The binder covers a mostly helical surface of a bacterial glutamyl-tRNA amidotransferase, where exposed leucine and phenylalanine side chains lie among charged residues and beside a short loop. The starting design is a 71-residue minibinder that lays two helices across this surface. Nothing here is measured: all structures and effects on binding are computed.

Target sequence: MLRNTLNAAMKESMKSGDKERLSAIRLILANVKQKDIDVRVTGNMEGISDTQILQVLQTMIKQRRDSIDLFDKGNRPDLIEKEQVEIAVIESFLPQQMTDAEIETAIRQAIQEMAAKTPQDMGRVMACLKDLYAGKMDFGKASLLVKQKLM

Starting binder sequence: SNESIEKVLNKFFIIFLNESKRARLEIAAALDDDDDDDGDDVLRSVRDAFSYLLEIIEAARNFVQNELKSQ

The predicted pose of the binder on its target:
């Protein structure tokens, strides 16, 4: 489903001549293609799932935010603006984001379902959250809350 | 955070390496694009990739210059 949405958006951007949008979508599809190749070693010839594609999008956004911090240190607001434009395109393919209250509720439910009690359980809890809420949750914020609750 | 010059430069190197890897993937995708009959997308991708890598280098240089001035 999301793969088809991305391919359709690429073709639409080619027709409309929206070069910045087209460039961002091509980069997304290149990252998805690399992950599709990576999973072939596990016997998966169909490619990554929509959940995994959403995780790719979130990783791309995080990487661009890290670049913004460094371009700020380099006094390059022009490069910051370019990164922000690309983030906006990537975000347009993400679902509606969870509120802080929704994140906290989801974390409590995941901890209860996993019977998580100690920081050693954090990996299991975070894997569950990433599988259920890919593209909807800020996992940096979530990891801090999970750590606090398991301490 | 008030990180050392070395630590911030290492982050610039990491971004540089990541962007060079992504540039290779984008160029490879442009080479496989059957709709790019005259190679305009490939040439643009190559130019844009190297231009962006140079901008990362310039941002790193500006960072070091600013830090040395603040000493």
């Amino acid at each position: 489903m999301l793969r088809n949405t991305l391919n359709a958006a690429m073709k639409e951007s080619m027709k409309s001549g929206d070069k910045e949008r087209l460039s961002a979508i091509r980069l997304i599809l290149a990252n998805v293609k690399q992950k599709d190749i990576d999973v072939r070693v596990t016997g998966n010839m169909e490619g990554i799932s929509d959940t995994q594609i959403l995780q790719v999008l979130q990783t791309m956004i995080k990487q661009r935010r890290d670049s913004i911090d460094l371009f700020d240190k380099g006094n390059r607001p022009d490069l910051i603006e370019k990164e922000q434009v690309e983030i906006a395109v990537i975000e347009s393919f993400l679902p509606q984001q969870m509120t802080d209250a929704e994140i906290e509720t989801a974390i409590r439910q995941a901890i209860q379902e996993m019977a998580a009690k100690t920081p050693q359980d954090m990996g299991r809890v975070m894997a569950c959250l990433k599988d259920l809420y890919a593209g909807k949750m800020d996992f940096g914020k979530a990891s801090l809350l999970v750590k606090q609750k398991l301490m | 955070s008030n990180e050392s010059i070395e630590k911030v430069l290492n982050k610039f190197f990491i971004i540089f390496l990541n962007e060079s890897k992504r540039a290779r993937l984008e160029i490879a995708a442009a080479l496989d694009d059957d709709d790019d009959d005259d190679g305009d997308d490939v040439l643009r991708s190559v130019r844009d990739a190297f231009s962006y890598l140079l901008e990362i280098i310039e941002a790193a240089r500006n960072f070091v210059q600013n830090e040395l001035k603040s000493q």

All mutations are in the binder. Each mutant is built on, and compared with, the best design up to that point, called the parent.

The first mutant changes leucine 25 to methionine and phenylalanine 63 to tyrosine. Leu25, in the first helix, packs against target Ala30 and Gln34, and Phe63, in the second, against target Lys73. Modelled in the complex, the mutant is seemingly no different as a binder, and the parent stays. Met25 keeps Gln34 but not Ala30, Tyr63 still meets Lys73, and binder Glu19 loses its salt bridge to target Arg64. Both replacements preserve bulk and character, which probably explains the tolerance.

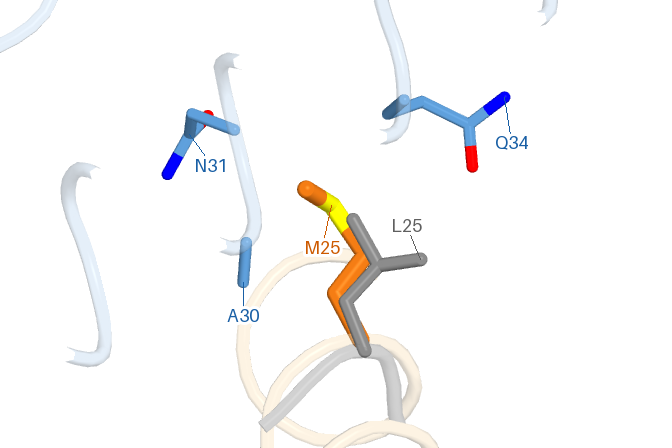
Leucine 25 to methionine near target Ala30, Asn31 and Gln34, with the old side chain gray, the new one orange and target residues blue. In every panel, a dashed line is a polar contact in that particular model; a bond that most other predictions lack is treated as absent in the text.

Next come phenylalanine 12 to tyrosine and tyrosine 52 to glutamine. Phe12, in the first helix, rests on target Leu70, while Tyr52, in the second, rests on target Phe71 and hydrogen bonds to Glu83. Predicted binding drops, and the mutant is discarded. It has no reliable placement on the target. A hydroxyl added beside Leu70 or a ring removed from Phe71 could each disturb the nonpolar packing.

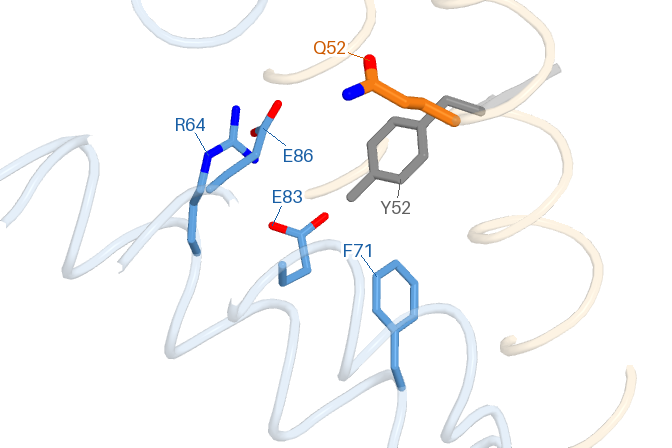
Tyrosine 52 to glutamine, overlaid on the parent's pose, with target Arg64, Phe71, Glu83 and Glu86.

Another mutant changes asparagine 18 to glutamine, at a first-helix site without a stable contact, and tyrosine 52 to histidine, at the site facing target Phe71 and Glu83. The likely result is no change in binding, and the parent is kept. Gln18 grazes target Gln63, and His52 only brushes Glu83. The tyrosine's contacts therefore appear dispensable, at least in this combination.

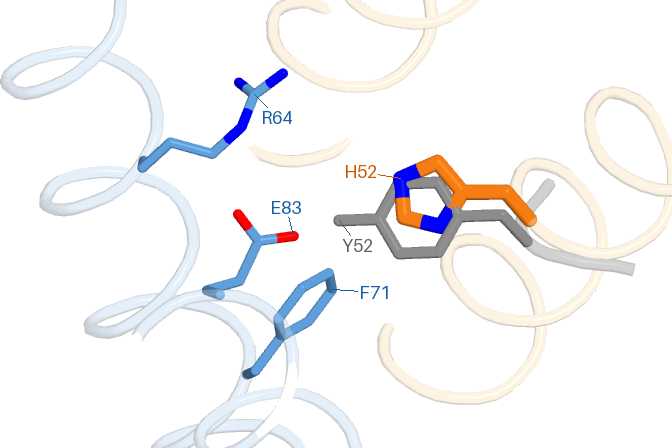
Tyrosine 52 to histidine, with target Arg64, Phe71 and Glu83.

Glutamate 26 to leucine is paired with aspartate 41 to isoleucine. Glu26, in the first helix, lightly touches target Ser23 and Leu27, and Asp41, in the second, lightly touches target Arg26. The pair leaves the predicted hold on the target tighter, and this mutant becomes the parent. Leu26 packs against target Leu27 and Ala30, whereas Ile41 remains marginal. Replacing a carboxylate with a hydrocarbon beside a nonpolar patch is a plausible cause, although the mutations are not tested separately.

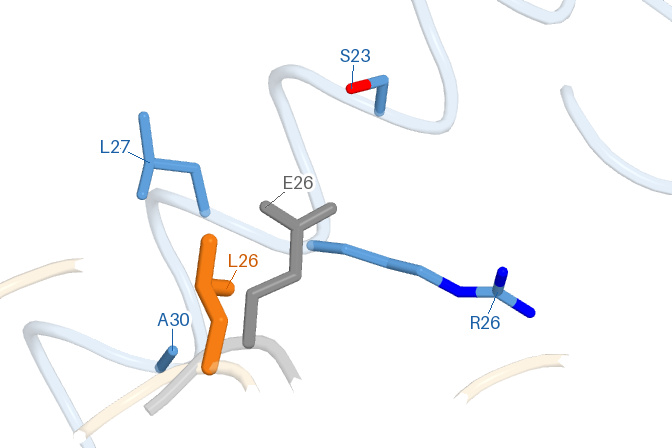
Glutamate 26 to leucine, with target Ser23, Arg26, Leu27 and Ala30.

The following mutant combines glutamate 3 to glycine with alanine 59 to serine. Glu3, in the N-terminal loop, skims target Lys73, and Ala59, in the second helix, sits against target Phe71. It is expected to bind more weakly and is dropped. Gly3 has no lasting contact, while Ser59 still meets Phe71. A hydroxyl may suit that ring less well than a methyl group, and the lost charge near Lys73 may also matter.

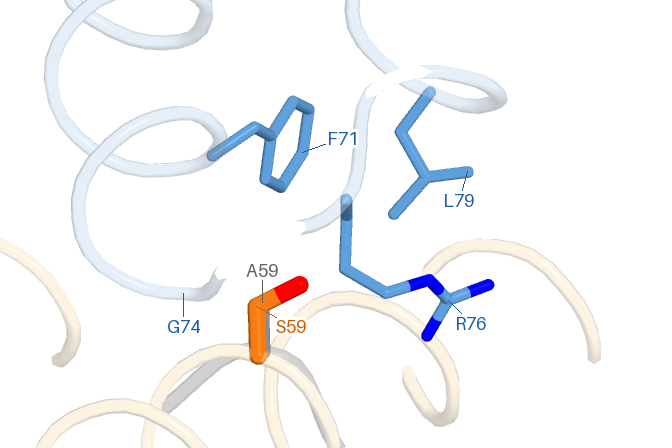
Alanine 59 to serine, with target Phe71, Gly74, Arg76 and Leu79.

Glutamate 3 to lysine and leucine 25 to alanine alter the residues that skim target Lys73 and pack against target Gln34, respectively. The modelled mutant is seemingly a weaker binder, so the parent stands. Lys3 makes no stable contact, Ala25 scarcely reaches Gln34, and binder Ile15 leaves target Ser67. Alanine is probably too short to fill the site, and lysine may be repelled by Lys73.

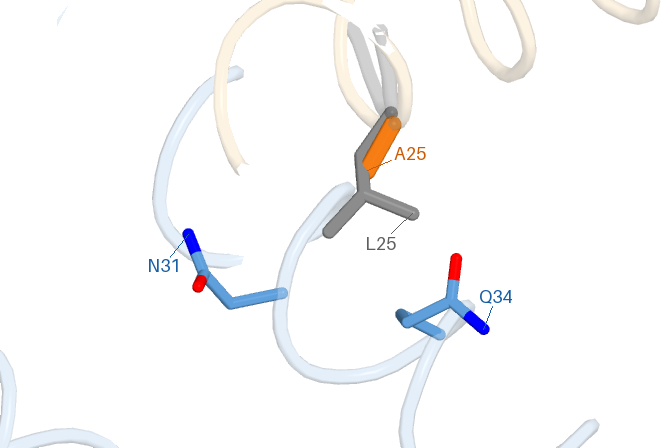
Leucine 25 to alanine, with target Asn31 and Gln34.

Glutamate 3 to tyrosine and phenylalanine 63 to asparagine both affect residues that touch target Lys73. Binding falls sharply in the model, and neither mutation is retained. Tyr3 finds no partner, while Asn63 stays against Lys73 and hydrogen bonds to the backbone of target Leu70. The binder shifts: its Val8 leaves Lys73, its Lys11 and Phe12 leave Leu70, and its Ile15 and Asn18 meet target Asp66 and Gln63. Binder Lys11 also approaches the like charge of Lys73. The new contacts apparently cannot make up for the lost packing.

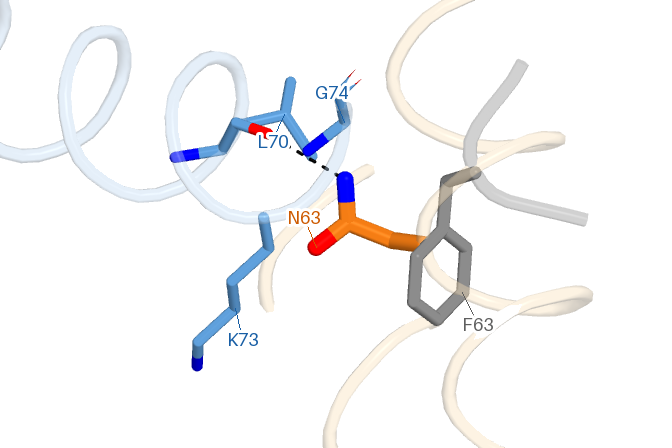
Phenylalanine 63 to asparagine, with target Leu70, Lys73 and Gly74.

Alanine 59 to tyrosine and phenylalanine 63 to aspartate change neighboring turns of the second helix, which contact target Phe71 and Lys73. Much worse binding is likely, and the parent is unchanged. The prediction settles on no dependable arrangement. Tyrosine may be too large for the space beside Phe71, and aspartate, although opposite in charge to Lys73, offers little surface for its hydrocarbon stem.

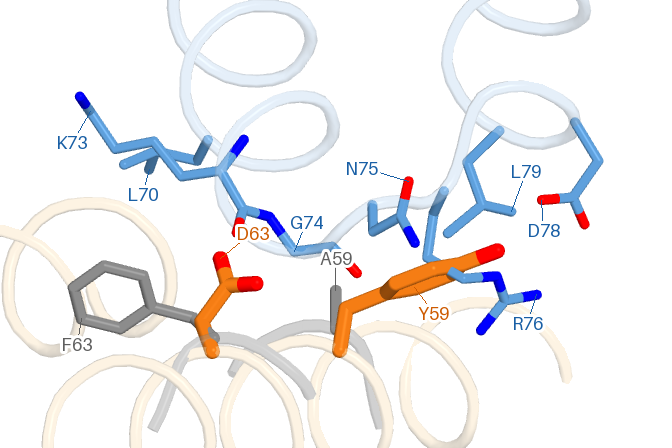
Alanine 59 to tyrosine and phenylalanine 63 to aspartate, overlaid on the parent's pose, with target Leu70, Lys73, Gly74, Arg76 and Leu79.

In the first helix, lysine 11 to arginine is combined with glutamate 19 to arginine. Lys11 lies against target Leu70, and Glu19 forms a salt bridge with target Arg64. The computed hold on the target is tighter, and both mutations pass into a new parent. Arg11 keeps the Leu70 contact and adds a salt bridge to target Asp69, while Arg19 pairs with target Glu83. These pairings seem to outweigh the like charges now close together: Arg11 with target Lys73, and binder Glu3 with Asp69. Either arginine, or both, could account for the gain.

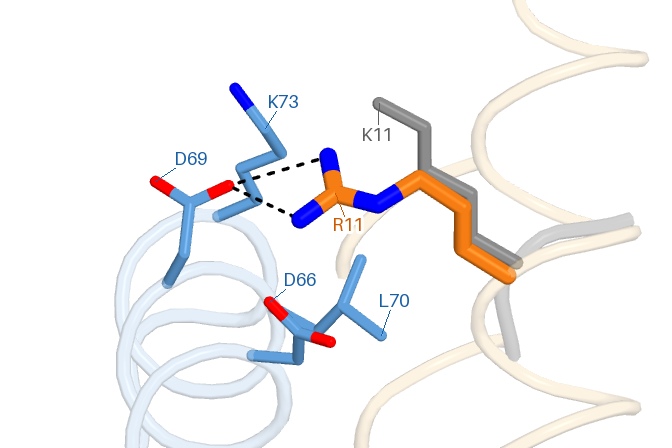
Lysine 11 to arginine, with target Asp66, Asp69, Leu70 and Lys73.

Asparagine 62 to leucine and phenylalanine 63 to tryptophan lie late in the second helix. Asn62 packs on target Gly74 and hydrogen bonds to its backbone, and Phe63 covers target Lys73. With these mutations the binder is predicted to bind more weakly, and they are set aside. Trp63 still meets Lys73, but Leu62 loses contact, and a salt bridge from binder Glu58 to target Arg76 disappears. Leucine's inability to make the backbone hydrogen bond is a likely factor, though tryptophan's bulk may contribute.

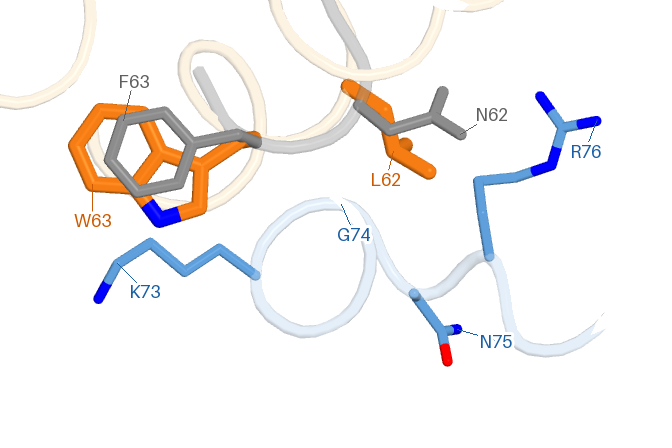
Asparagine 62 to leucine and phenylalanine 63 to tryptophan, with target Lys73, Gly74, Asn75 and Arg76.

Valine 8 to threonine and leucine 25 to glycine lie far apart on the first helix. Val8 packs against target Lys73, and Leu25 against target Ala30 and Gln34. The model suggests a weaker binder, and the parent remains. Thr8 only grazes target Leu70 and Lys73, Gly25 has no stable contact, and binder Glu58 again loses target Arg76. Both mutations remove nonpolar surface, and glycine may also destabilize the helix.

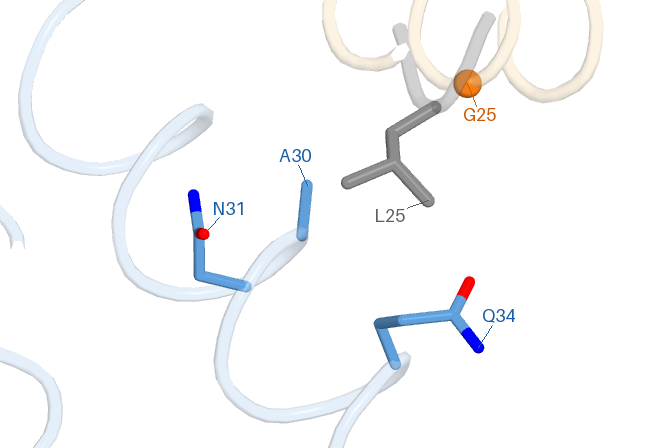
Leucine 25 to glycine, with target Ala30, Asn31 and Gln34.

Serine 1 to asparagine alters a terminal residue that brushes target Lys73, and phenylalanine 12 to leucine alters a partner of target Leu70. Predicted binding drops steeply, and the mutant is rejected. No trustworthy complex emerges. Since Ser1 is peripheral, loss of the aromatic ring is the more probable cause.

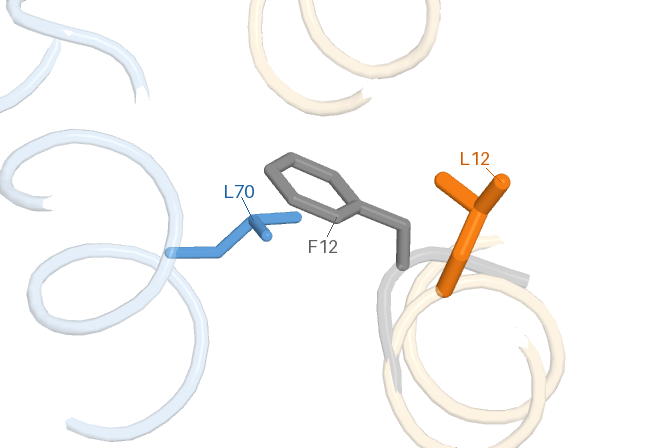
Phenylalanine 12 to leucine, with target Leu70.

Arginine 11 to leucine is tested with leucine 26 to phenylalanine. Arg11 pairs with target Asp69 and lies over Leu70, near Lys73, while Leu26 packs against target Leu27. The forecast is much worse binding, so the parent is retained. Leu11 keeps Leu70 but cannot form the salt bridge, Phe26 contacts target Arg26 and Leu27, and binder Ile15 leaves target Ser67. The missing charge pair and a poorer fit of the larger ring are both possible explanations.

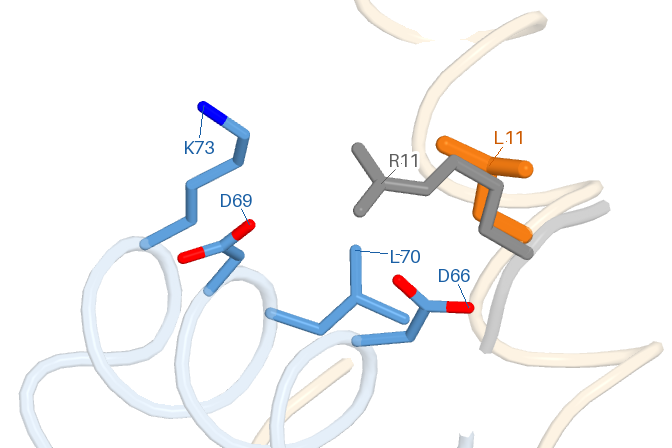
Arginine 11 to leucine, with target Asp66, Asp69, Leu70 and Lys73.

Phenylalanine 12 to leucine returns, now with arginine 19 to glutamine. The original residues pack on target Leu70 and pair with target Glu83, respectively. The predicted hold is far looser, and the mutant goes no further. Again the binder's position is uncertain. Glutamine gives up a salt bridge, but the similar result in both Leu12 mutants points toward a need for the phenylalanine.

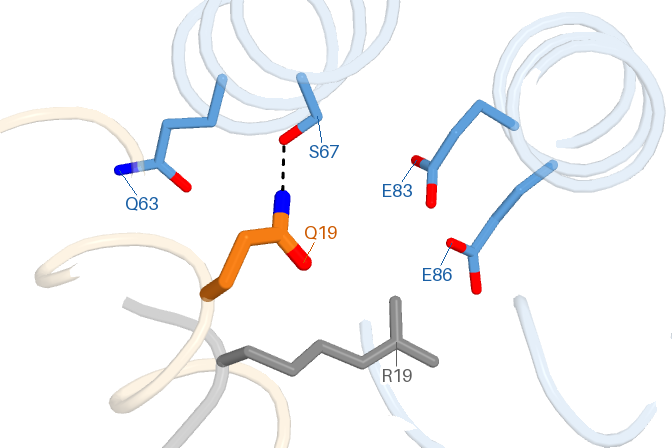
Arginine 19 to glutamine, with target Gln63, Ser67, Glu83 and Glu86.

Arginine 24 to serine affects a first-helix residue with no stable target contact, and glutamate 58 to aspartate affects a second-helix residue paired with target Arg76. Following these mutations, the binder is expected to bind more strongly, and it becomes the parent. Ser24 likewise makes no contact, and Asp58 keeps the salt bridge. The contacts do not explain the improvement.

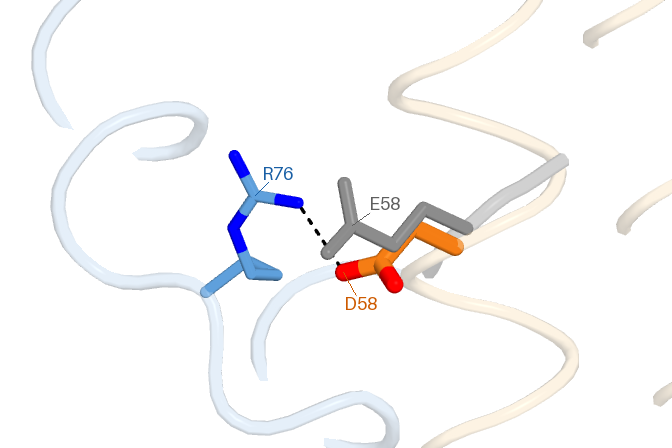
Glutamate 58 to aspartate, with target Arg76.

Leucine 25 to glycine is next combined with isoleucine 41 to serine. In this parent, Leu25 packs against target Ala30, Asn31 and Gln34, and Ile41 has no lasting contact. The modelled mutant appears to be a weaker binder and is not kept. Neither new residue engages the target, binder Leu26 leaves target Leu27, and binder Asp32 loses its salt bridge to target Lys33. As in the earlier alanine and glycine mutants, removing bulk at position 25 probably loosens this end of the interface.

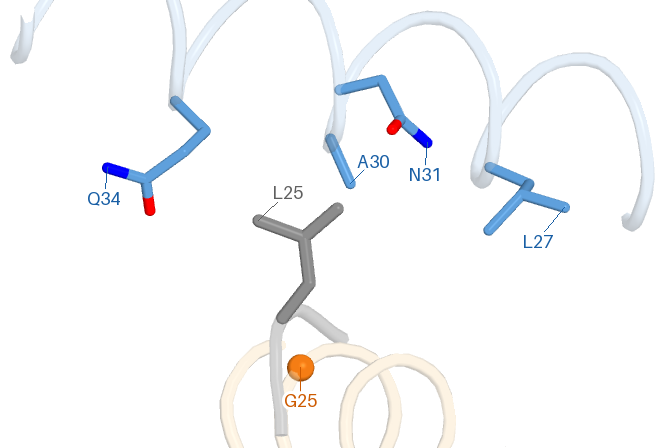
Leucine 25 to glycine, with target Leu27, Ala30, Asn31 and Gln34.

Alanine 28 to isoleucine, in the first helix, and lysine 69 to arginine, in the second, change residues without stable target contacts. Predicted binding holds steady, and the parent stays. Ile28 grazes target Gln34 and Ile37, Arg69 makes no contact, and binder Leu25 loses target Asn31. Both sites are probably too peripheral for these changes to matter.

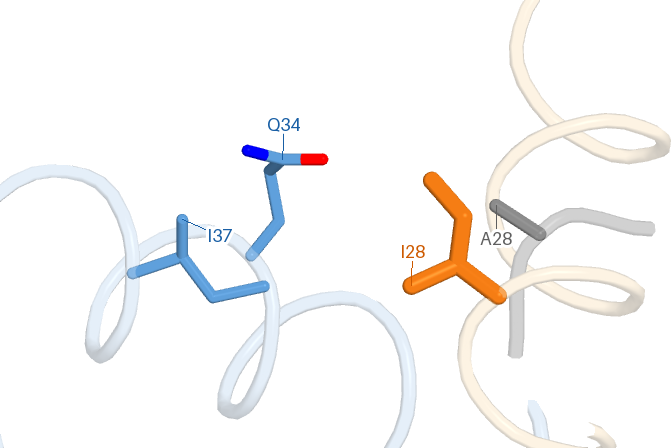
Alanine 28 to isoleucine, with target Gln34 and Ile37.

The best design overall carries lysine 11 to arginine, glutamate 19 to arginine, arginine 24 to serine, glutamate 26 to leucine, aspartate 41 to isoleucine and glutamate 58 to aspartate. It is predicted to bind far better than the starting design, and its interface is modelled with confidence.

Final binder sequence: SNESIEKVLNRFFIIFLNRSKRASLLIAAALDDDDDDDGDIVLRSVRDAFSYLLEIIDAARNFVQNELKSQ

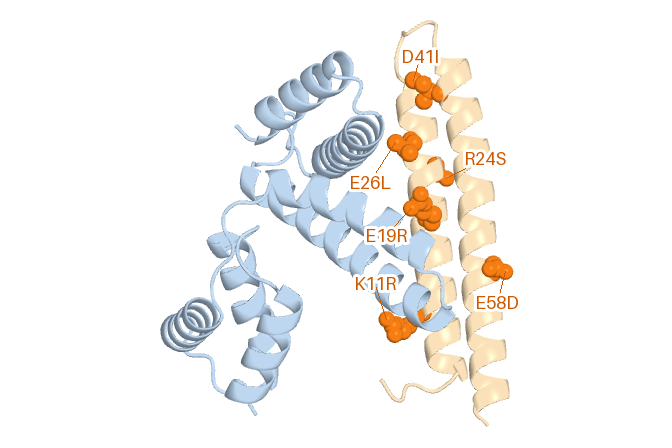
The final complex, with the target pale blue, the binder pale orange and side chains that differ from the start shown as orange spheres.

The predictions favor nonpolar cover for target Leu70, Phe71 and the stem of Lys73, supplied by binder Val8, Phe12, Ile15, Ile56, Ala59 and Phe63. Within this core they prefer phenylalanine at position 12, a small nonpolar residue at 59, and phenylalanine or tyrosine at 63, while binder Tyr52 can give way to histidine. The patch around target Leu27, Ala30 and Gln34 suits leucine or methionine at binder position 25 and leucine at 26.

Around these patches, the favored binder has arginines at 11 and 19 for target Asp69 and Glu83, acids at 55 and 58 for target Arg76, Asp32 for target Lys33, and Asn62 for the backbone of target Gly74. Because mutations come in pairs, individual preferences remain inferences. The predictions argue against replacing binder Phe12, shrinking position 25, putting a hydroxyl or large ring at 59, placing a small polar residue at 63, and trading the polar side chains at 11 or 62 for leucine.